# A nanobody against a DUF2203 protein

The target was a DUF2203 domain-containing protein from Calditrichota.

Target sequence: MNYRHDKHFTIAEAIQSLYNHHSIIEKMQVLSQQLLSSGYDIRQHRSVPAKQTLPKEFTQLLDVIRKLESAGILVKDIEQGIVDFPHLRENGDEVYLCFKLGEELIQYWHSLDGGFISRQLLDQI

Starting nanobody, numbered sequentially along the chain: QVQLQESGGGLVQAGGSLRLSCAASGNISSIFFTGWYRQAPGKEREFVAAITRRGIIFYADSVKGRFTISRDNAKNTVYLQMNSLKPEDTAVYYCASGLPSYWGQGTQVTVSS

Predicted structure:
């Protein structure tokens, strides 16, 4: 079996992890808005490994993304606050449990190669 | 604003049962789920169980088969039936709604050996 991810969450583990990290996801979104409002284009720096003076907010944004990803949470959209949790279905399929800021719980999933728009309700998982 | 009030906590011997209640009031149309979390001294608050608006139920692995969550929509109340209680279930139990945006004040459950 060759899974894309080493770590997988049960649905209960994903709910717990979301509880533990929800404020960090909110901070990620707030930091992205602060950078946008100051005119900083966060996309300009993602491929340039240079020693440069970076805004404090950009350094903080990288730190919160790293913390989420070290917990096994995949950041899919910084501005919208979309994250995925790798999960194994009972049939052995590897999928993503999907959460967006403003949603109440983890209610959706999609295939690894799908995306946010292809999400299905958990009662169909 | 949503207001949540827990009740039903107490002291019980190991192997016993308790039923917790969470009564919701206020702008309850904004509640998509109600859940139970617990916090033991010196530990992080942990997820226990939740029931969504559609009636989908989630349990933490540590309580599966022993705890049952249910809802009475007419009373805007969610229940947690706790059976086969163990000393490690000792905690303050919090009712929460949202993720989680609203909390009750908590109710103490103490399970003696």
């Amino acid at each position: 079996m060759n899974y894309r991810h080493d770590k997988h969450f049960t649905i209960a583990e994903a709910i717990q992890s979301l509880y533990n990290h929800h404020s960090i996801i909110e901070k990620m979104q707030v930091l992205s808005q602060q950078l946008l409002s100051s005119g900083y284009d966060i996309r300009q720096h993602r491929s340039v490994p240079a020693k440069q003076t970076l805004p404090k907010e950009f350094t903080q944004l990288l730190d919160v993304i790293r913390k989420l990803e070290s917990a096994g949470i995949l950041v899919k959209d910084i501005e919208q606050g979309i994250v995925d949790f790798p999960h194994l279905r009972e049939n052995g399929d590897e999928v993503y449990l999907c959460f967006k800021l403003g949603e109440e719980l983890i209610q959706y999933w999609h295939s690894l190669d799908g995306g946010f728009i292809s999400r299905q309700l958990l009662d169909q998982i | 604003q949503v207001q949540l009030q827990e009740s039903g906590g107490g002291l019980v011997q190991a192997g016993g049962s308790l039923r917790l209640s969470c009564a919701a009031s206020g702008n309850i149309s904004s509640i998509f789920f109600t859940g139970w979390y617990r916090q033991a001294p010196g530990k992080e608050r942990e997820f226990v169980a939740a029931i969504t608006r559609r009636g989908i139920i989630f349990y933490a692995d540590s309580v599966k088969g022993r705890f049952t969550i249910s809802r009475d929509n007419a009373k805007n109340t969610v229940y947690l039936q706790m059976n086969s209680l163990k000393p490690e279930d000792t905690a303050v139990y919090y009712c929460a709604s949202g993720l989680p945006s609203y909390w009750g004040q908590g109710t103490q459950v103490t399970v003696s050996s």

All structures and effects on binding below are a prediction model's estimates, presumably reasonable but never measured.

## The CDRs around the target's Glu104 loop

Round 1 tried Phe33Tyr/Phe58Tyr, and the binder carrying them showed a gain in predicted affinity over the start. In CDR1, Tyr33 lay against target Glu104 and Leu105, as phenylalanine had. In CDR2, Tyr58 kept target Ile11, Ile15 and Leu122 but lost Leu105, while binder Leu99 picked up target Glu103. Tyrosine preserves an aromatic face for hydrophobic packing and adds a hydroxyl, but neither change could be credited alone. This variant became the parent sequence.

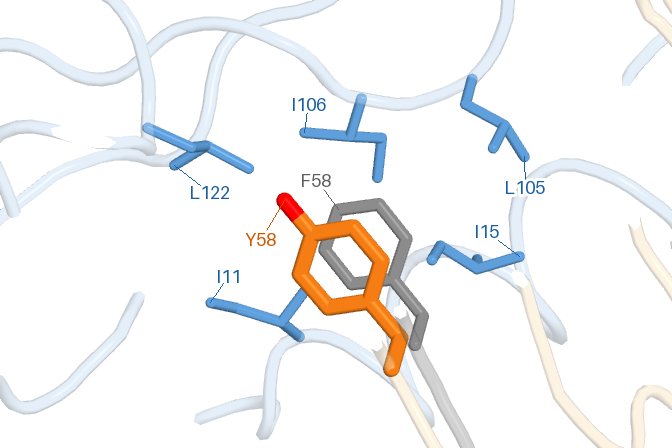
Phe58Tyr among target Ile11, Ile15, Leu105, Ile106 and Leu122, with the old side chain gray, the new one orange and target residues blue. These views use one predicted model apiece and draw its polar contacts as dashes; the text goes by what most predictions agree on, which may be fewer bonds.

In round 2, the predicted interaction of the Ser30Asn/Gly98Met variant lost a great deal of strength against the parent sequence. Binder Ser30 had only grazed target Glu104, and binder Gly98, in CDR3, had grazed Glu104 and Leu105. The variant could not be placed reliably, so its contacts were unknown. Glycine has no side chain, and there may have been no room for methionine. Both changes were dropped.

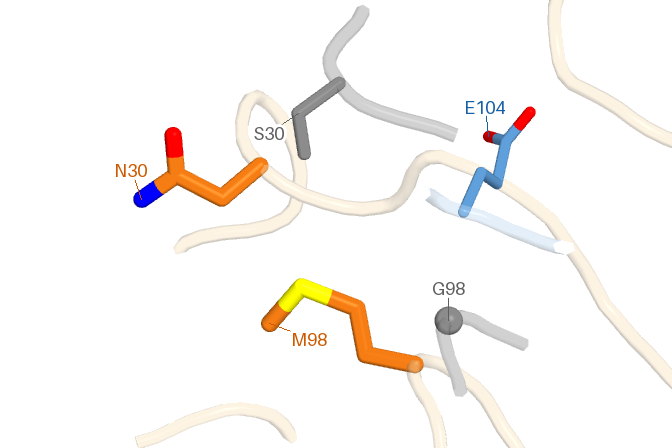
Ser30Asn/Gly98Met, shown with target Glu104.

What Phe32Trp did to predicted binding in round 3 was essentially nothing. Binder Phe32, in CDR1, had rested on target Glu104 and made a backbone hydrogen bond to it. Tryptophan kept the packing without that bond. The larger ring found no additional partner, which suggested that extra aromatic surface had little to offer here. The parent sequence stood.

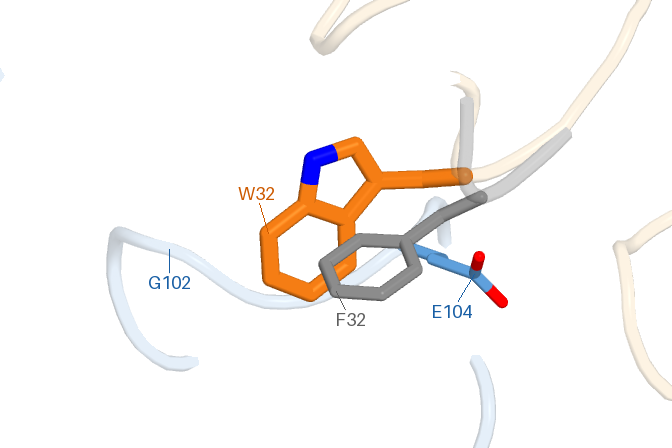
Phe32Trp with target Gly102 and Glu104, the old binder laid onto the new pose.

Round 4 put Tyr33Ile/Gly98Leu on the binder, and predicted binding went far down from the parent sequence. No trustworthy arrangement of the complex emerged. The changes had removed a ring from target Glu104 and Leu105 and added bulk at a glycine close to the same residues. As in round 2, crowding at binder position 98 was a plausible cause, though the pairing left it unproven. Neither change was kept.

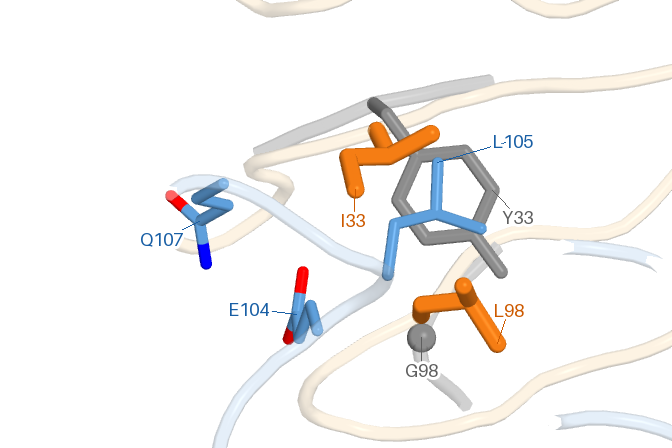
Tyr33Ile/Gly98Leu with target Glu104, Leu105 and Gln107, the variant laid onto the earlier design's pose.

In round 5, the binder carrying Phe32Lys/Ile56Met gained predicted affinity over the parent sequence. Binder Lys32 still lay along target Glu104 and now hydrogen-bonded to the backbone of target Gly102, in place of the earlier backbone bond to Glu104. Lysine offers a nonpolar stem and a positive tip, which may suit this acidic loop, although no salt bridge appeared. In CDR2, Met56 leaned on target Leu122, a more natural partner for a hydrophobic side chain than Asp123, which isoleucine had touched. Binder Tyr33 lost target Glu104, and binder Leu99 lost target Glu103. Both changes entered the parent sequence, their separate contributions unknown.

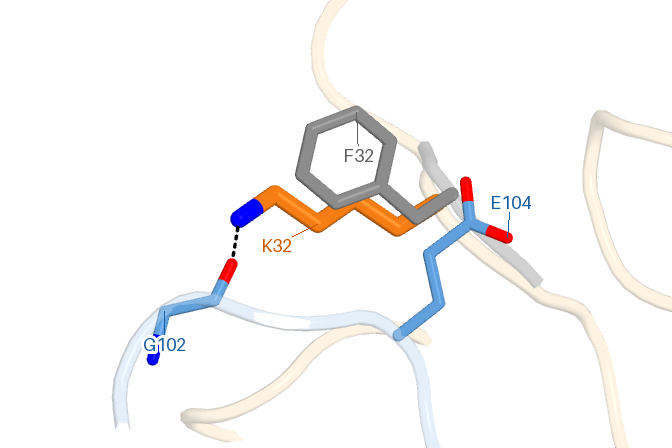
Phe32Lys with target Gly102 and Glu104, the old binder laid onto the new pose.

## CDR2 and its neighbours around target Ile15 and Leu105

In round 6, the modelled interaction of the Tyr33Phe/Arg54Phe variant was weaker than that of the parent sequence. Binder Phe33 kept target Leu105 and added Glu104. Binder Arg54, salt-bridged to target Asp123 in the starting design, by now only skimmed target Glu104, Gln107 and Tyr108, and phenylalanine skimmed Gln107 alone. These contacts did not explain the loss, though leaving a hydrophobic ring with so little to cover may have been unfavourable. The pair was set aside.

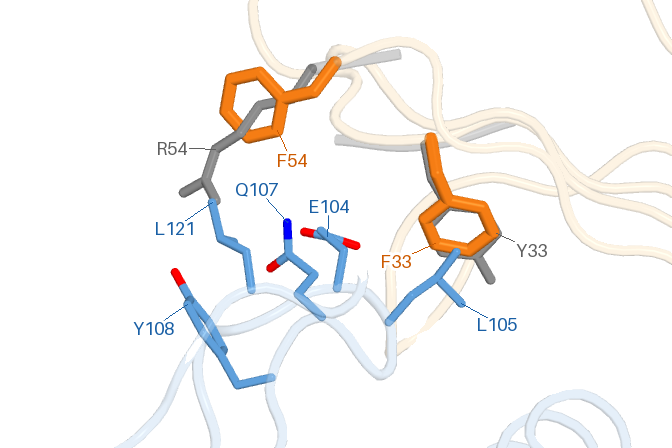
Tyr33Phe/Arg54Phe with target Glu104, Leu105, Gln107, Tyr108 and Leu121.

The effect of Thr52Val/Tyr58Asn in round 7 was to reduce predicted binding. Binder Tyr58 had spanned target Ile11, Ile15, Leu105 and Leu122 and hydrogen-bonded to the backbone of target Ile106. The short, polar asparagine reached only Ile15. Binder position 52 stayed in marginal contact, and binder Leu99 gained target Glu104. Uncovering the hydrophobic patch seemed the likelier cause, although the two changes were not separated. The parent sequence was retained.

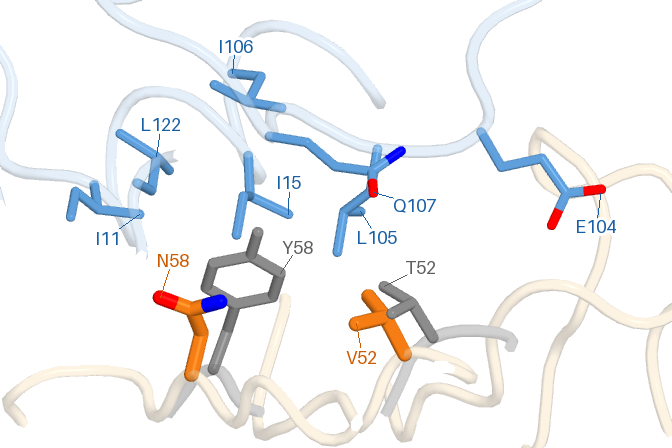
Thr52Val/Tyr58Asn with target Ile11, Ile15, Glu104, Leu105, Ile106, Gln107 and Leu122.

Round 8 placed Tyr33Ile alone on the binder, and predicted binding went down. Where tyrosine had touched target Leu105, isoleucine also met Glu104 and Gln107 and made a backbone hydrogen bond to Glu104. Binder Lys32 and Leu99 gained interactions with that glutamate too. However, the bonds from binder Lys32 to target Gly102 and from binder Tyr58 to target Ile106 disappeared. The branched side chain may have seated the binder less well despite its added contacts. The change was discarded, but its milder penalty hinted that Gly98Leu had contributed in round 4.

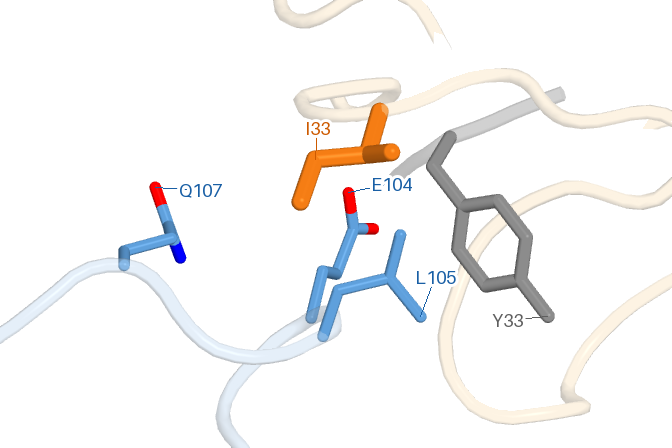
Tyr33Ile with target Glu104, Leu105 and Gln107.

In round 9, the binder with Tyr33Phe/Ala50Tyr showed a loss of predicted affinity compared with the parent sequence. Ala50, in CDR2, had scarcely reached target Leu105, whereas tyrosine pressed on both Ile15 and Leu105. Binder Phe33 added target Glu104. The hydrogen bonds to target Gly102 and Ile106 were again lost, and binder Asp61 came near the like-charged target Glu13. A large residue at position 50 may have displaced its neighbours. Neither change went forward.

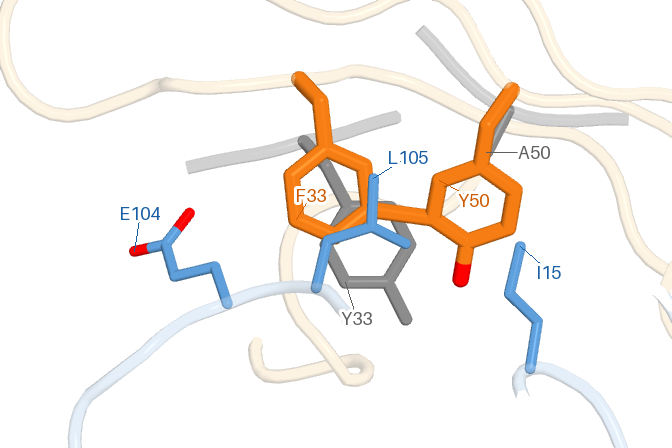
Tyr33Phe/Ala50Tyr with target Ile15, Glu104 and Leu105.

The computed interaction of round 10's Ala50Met/Leu99Met variant lost strength against the parent sequence. Binder Met50 reached target Ile15. In CDR3, Leu99 had sat against target His22 and the strand residue Phe99; methionine kept His22, left that ring and touched Leu18, Glu104 and Leu105. Binder Arg54 regained its salt bridge to target Asp123, and binder Tyr33 bonded to the backbone of target Glu104, but the bonds to target Gly102 and Ile106 vanished. The new contacts apparently did not repay those lost, and the variant was dropped.

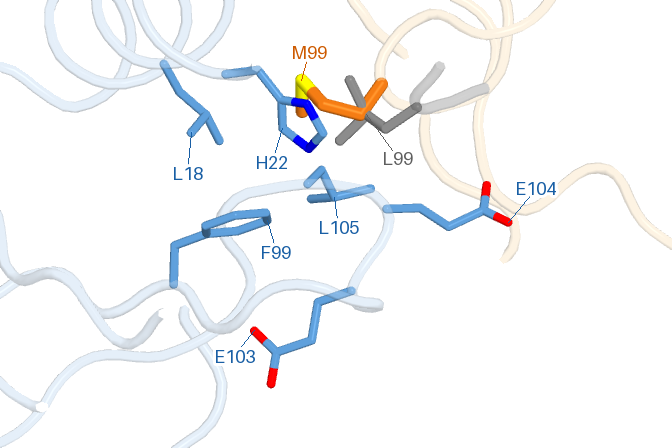
Leu99Met with target Leu18, His22, Phe99, Glu103, Glu104 and Leu105.

What Arg54Leu did in round 11 was reduce predicted binding. The binder's arginine had lightly brushed target Glu104, Gln107 and Tyr108, and leucine merely brushed target Leu121, so direct contacts explained little. A positive charge may help at a distance from the target's acidic residues, an inference that also fitted the phenylalanine of round 6. Arg54 stayed.

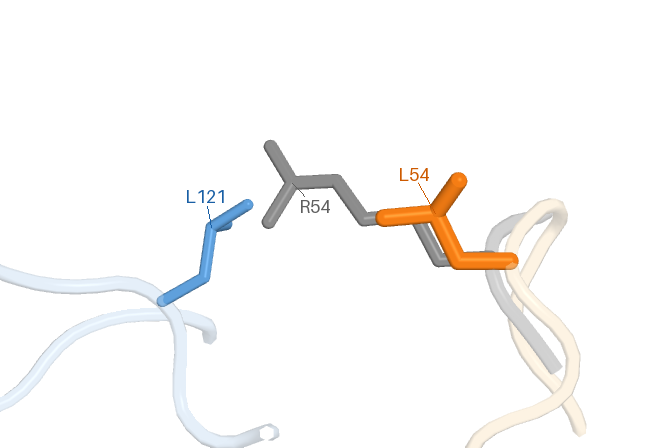
Arg54Leu with target Leu121, the old binder laid onto the new pose.

Round 12 put Met56Ile/Tyr58Arg on the binder, and predicted binding fell sharply from the parent sequence. The complex was too uncertain for new contacts to be read. Binder Met56 and Tyr58 had shared target Leu122, with the tyrosine also covering Ile11, Ile15 and Leu105. Since earlier designs had tolerated Ile56, a charged arginine on that hydrophobic patch was the stronger suspect. Both changes were rejected.

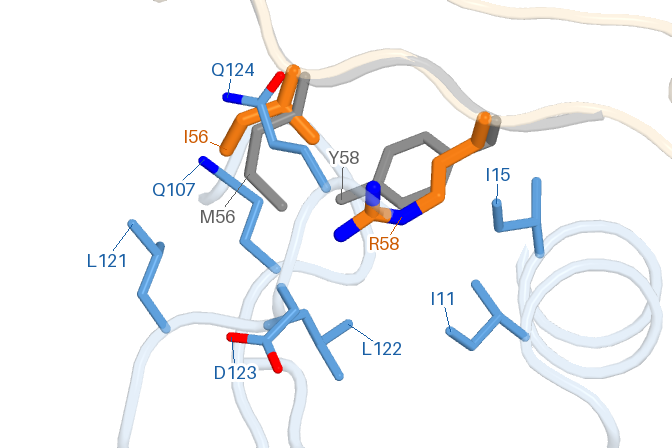
Met56Ile/Tyr58Arg with target Ile11, Ile15, Gln107, Leu121, Leu122, Asp123 and Gln124.

## CDR3, the target's helical face and the rim

In round 13, the binder carrying Pro100Phe showed higher predicted affinity than the parent sequence. Pro100, in CDR3, had held no consistent contact in the parent. Phenylalanine lay across target Leu18, Tyr19 and His22, a helical surface whose aliphatic and aromatic side chains suit a broad nonpolar ring. That packing probably outweighed the loss of binder Lys32's bond to target Gly102 and the approach of binder Asp61 to target Glu13. This single change joined the parent sequence.

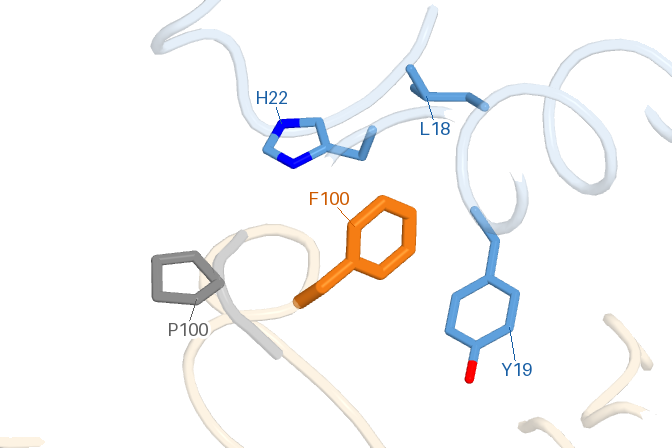
Pro100Phe with target Leu18, Tyr19 and His22.

In round 14, the predicted interaction of the Thr52Val/Leu99Lys variant was weaker than the new parent's. Binder Val52 gained packing against target Glu104 and Gln107, where threonine had just grazed Leu105. Binder Leu99 had nestled against target His22, Phe99 and Glu104, but lysine made only glancing contact with His22 and Gly102. Its charge was probably a poor match for the partly aromatic site, though Val52, also present in round 7, may have shared the blame. Neither was kept.

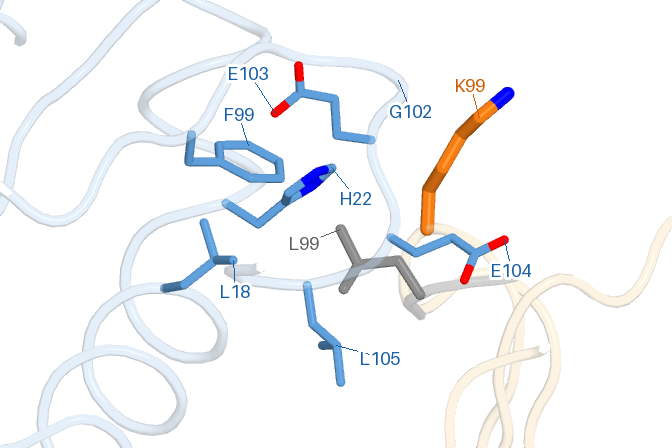
Leu99Lys with target Leu18, His22, Phe99, Gly102, Glu103, Glu104 and Leu105.

The effect of Tyr59Phe/Phe100Leu in round 15 was to reduce predicted binding greatly. Position 59, in CDR2, hardly touched target Ala12 with either ring. Binder Leu100 kept target His22 but lost Leu18 and Tyr19. Farther away, binder Tyr58 came off target Leu105 and Leu122, and binder Lys32 lost its packing on target Glu104. Hydrophobicity alone seemed insufficient at position 100 without the ring's reach and flat shape. The parent sequence stood.

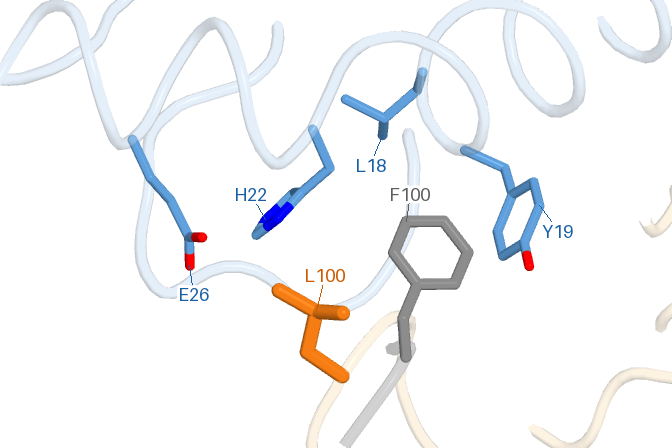
Phe100Leu with target Leu18, Tyr19, His22 and Glu26.

With Ser30Arg/Phe100His on the binder in round 16, predicted binding went down. Binder Arg30, like serine, only skimmed target Glu104. Binder His100 held target Tyr19 and His22 but not Leu18, and binder Tyr58 again lost target Leu105 and Leu122. Histidine's smaller, more polar ring appeared to be only a partial substitute for phenylalanine. The pair was not carried forward.

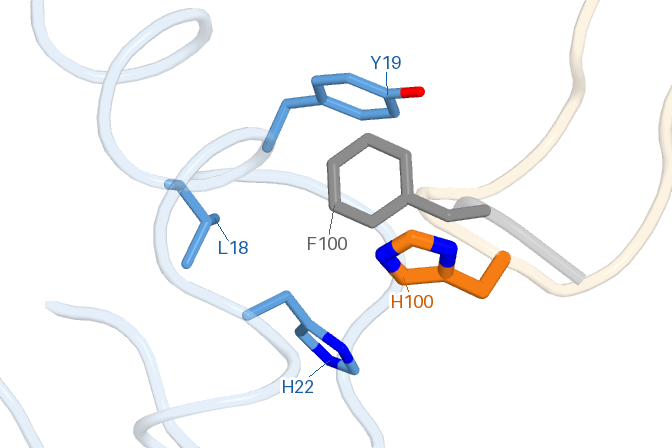
Phe100His with target Leu18, Tyr19 and His22.

In round 17, the binder carrying Tyr59Trp showed no real change in predicted affinity. Both side chains made only faint contact with target Ala12, and the binder's framework residue Phe47 lost its packing on target Gln16 at no evident cost. This tolerance at position 59 suggested that Phe100Leu had been the more damaging change in round 15. The parent sequence kept Tyr59.

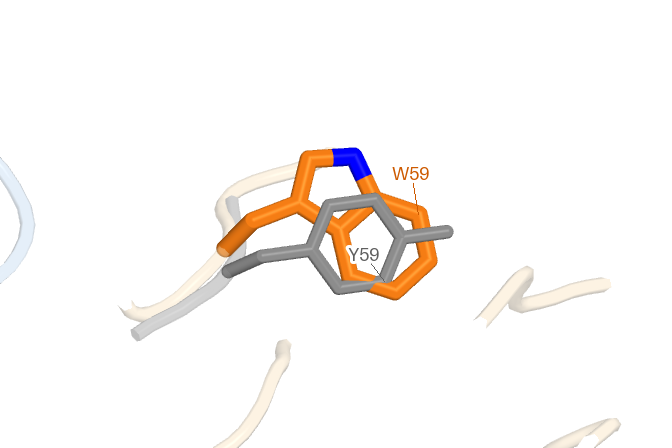
Tyr59Trp, with no target residue close enough to be drawn.

The modelled interaction of round 18's Ile31His/Phe100Gln variant was far weaker than that of the parent sequence. In CDR1, Ile31 had brushed target Glu104, and histidine found no lasting partner. Binder Gln100 gave up target Leu18 and Tyr19 and scarcely met His22, while binder Phe47 lost its packing on target Gln16. A flexible polar amide probably could not cover the helical surface as the ring had. Both changes were dropped.

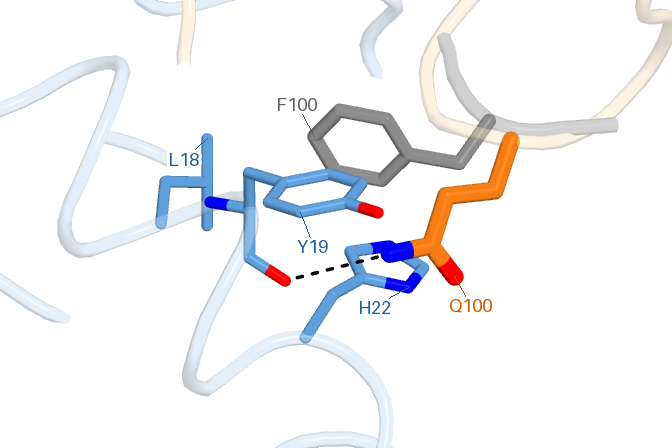
Phe100Gln with target Leu18, Tyr19 and His22.

What Tyr33Trp/Ser97Gly did in round 19 was reduce predicted binding. Binder Trp33 kept target Glu104 and Leu105 and added a backbone hydrogen bond to Glu104. Binder position 97 had no stable contact before or after. However, binder Leu99 came away from target His22 and Phe99, and binder Phe47 lost its packing on target Gln16. Either the bulkier ring or glycine's flexibility may have unsettled CDR3, and the parent sequence was retained.

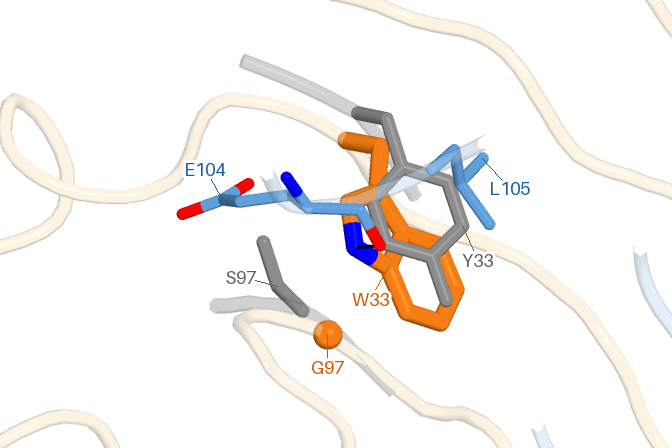
Tyr33Trp/Ser97Gly with target Glu104 and Leu105.

## The interface as a whole

The best design came from round 13. It carried Phe32Lys/Phe33Tyr/Ile56Met/Phe58Tyr/Pro100Phe and was predicted to bind far better than the start, through a confidently modelled interface.

Final sequence: QVQLQESGGGLVQAGGSLRLSCAASGNISSIKYTGWYRQAPGKEREFVAAITRRGMIYYADSVKGRFTISRDNAKNTVYLQMNSLKPEDTAVYYCASGLFSYWGQGTQVTVSS

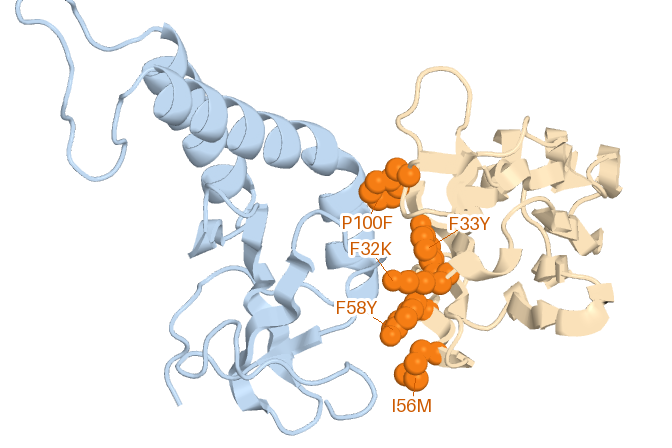
The whole final complex, with the target pale blue, the binder pale orange and the side chains that differ from the start as orange spheres.

The predictions favored aromatic rings on two patches of this target: binder Tyr58 over target Ile11, Ile15, Leu105 and Leu122, and binder Phe100 over target Leu18, Tyr19 and His22. Beside the latter, binder Leu99 supplied nonpolar packing against target His22 and Phe99. The binder's framework, which was never varied, supported them: Tyr37, Arg45 and Trp103 surrounded target Tyr19, and binder Phe47 lay on target Ala12, Ile15 and Gln16.

Along the target's Glu104 loop, the favored binder had Lys32 and Tyr33, and near target Leu122 and Asp123 it had Met56, although each arrived in a paired change. The predictions also preferred arginine to a hydrophobic residue at binder position 54.

They disfavored variants with bulk at binder Ala50 or Gly98, asparagine or arginine at 58, lysine at 99, isoleucine at 33, or a smaller or more polar residue than phenylalanine at 100, with much of that evidence again coming from pairs. Added contacts often failed to help when established ones were lost elsewhere, so the predictions favored changes that kept both hydrophobic patches covered.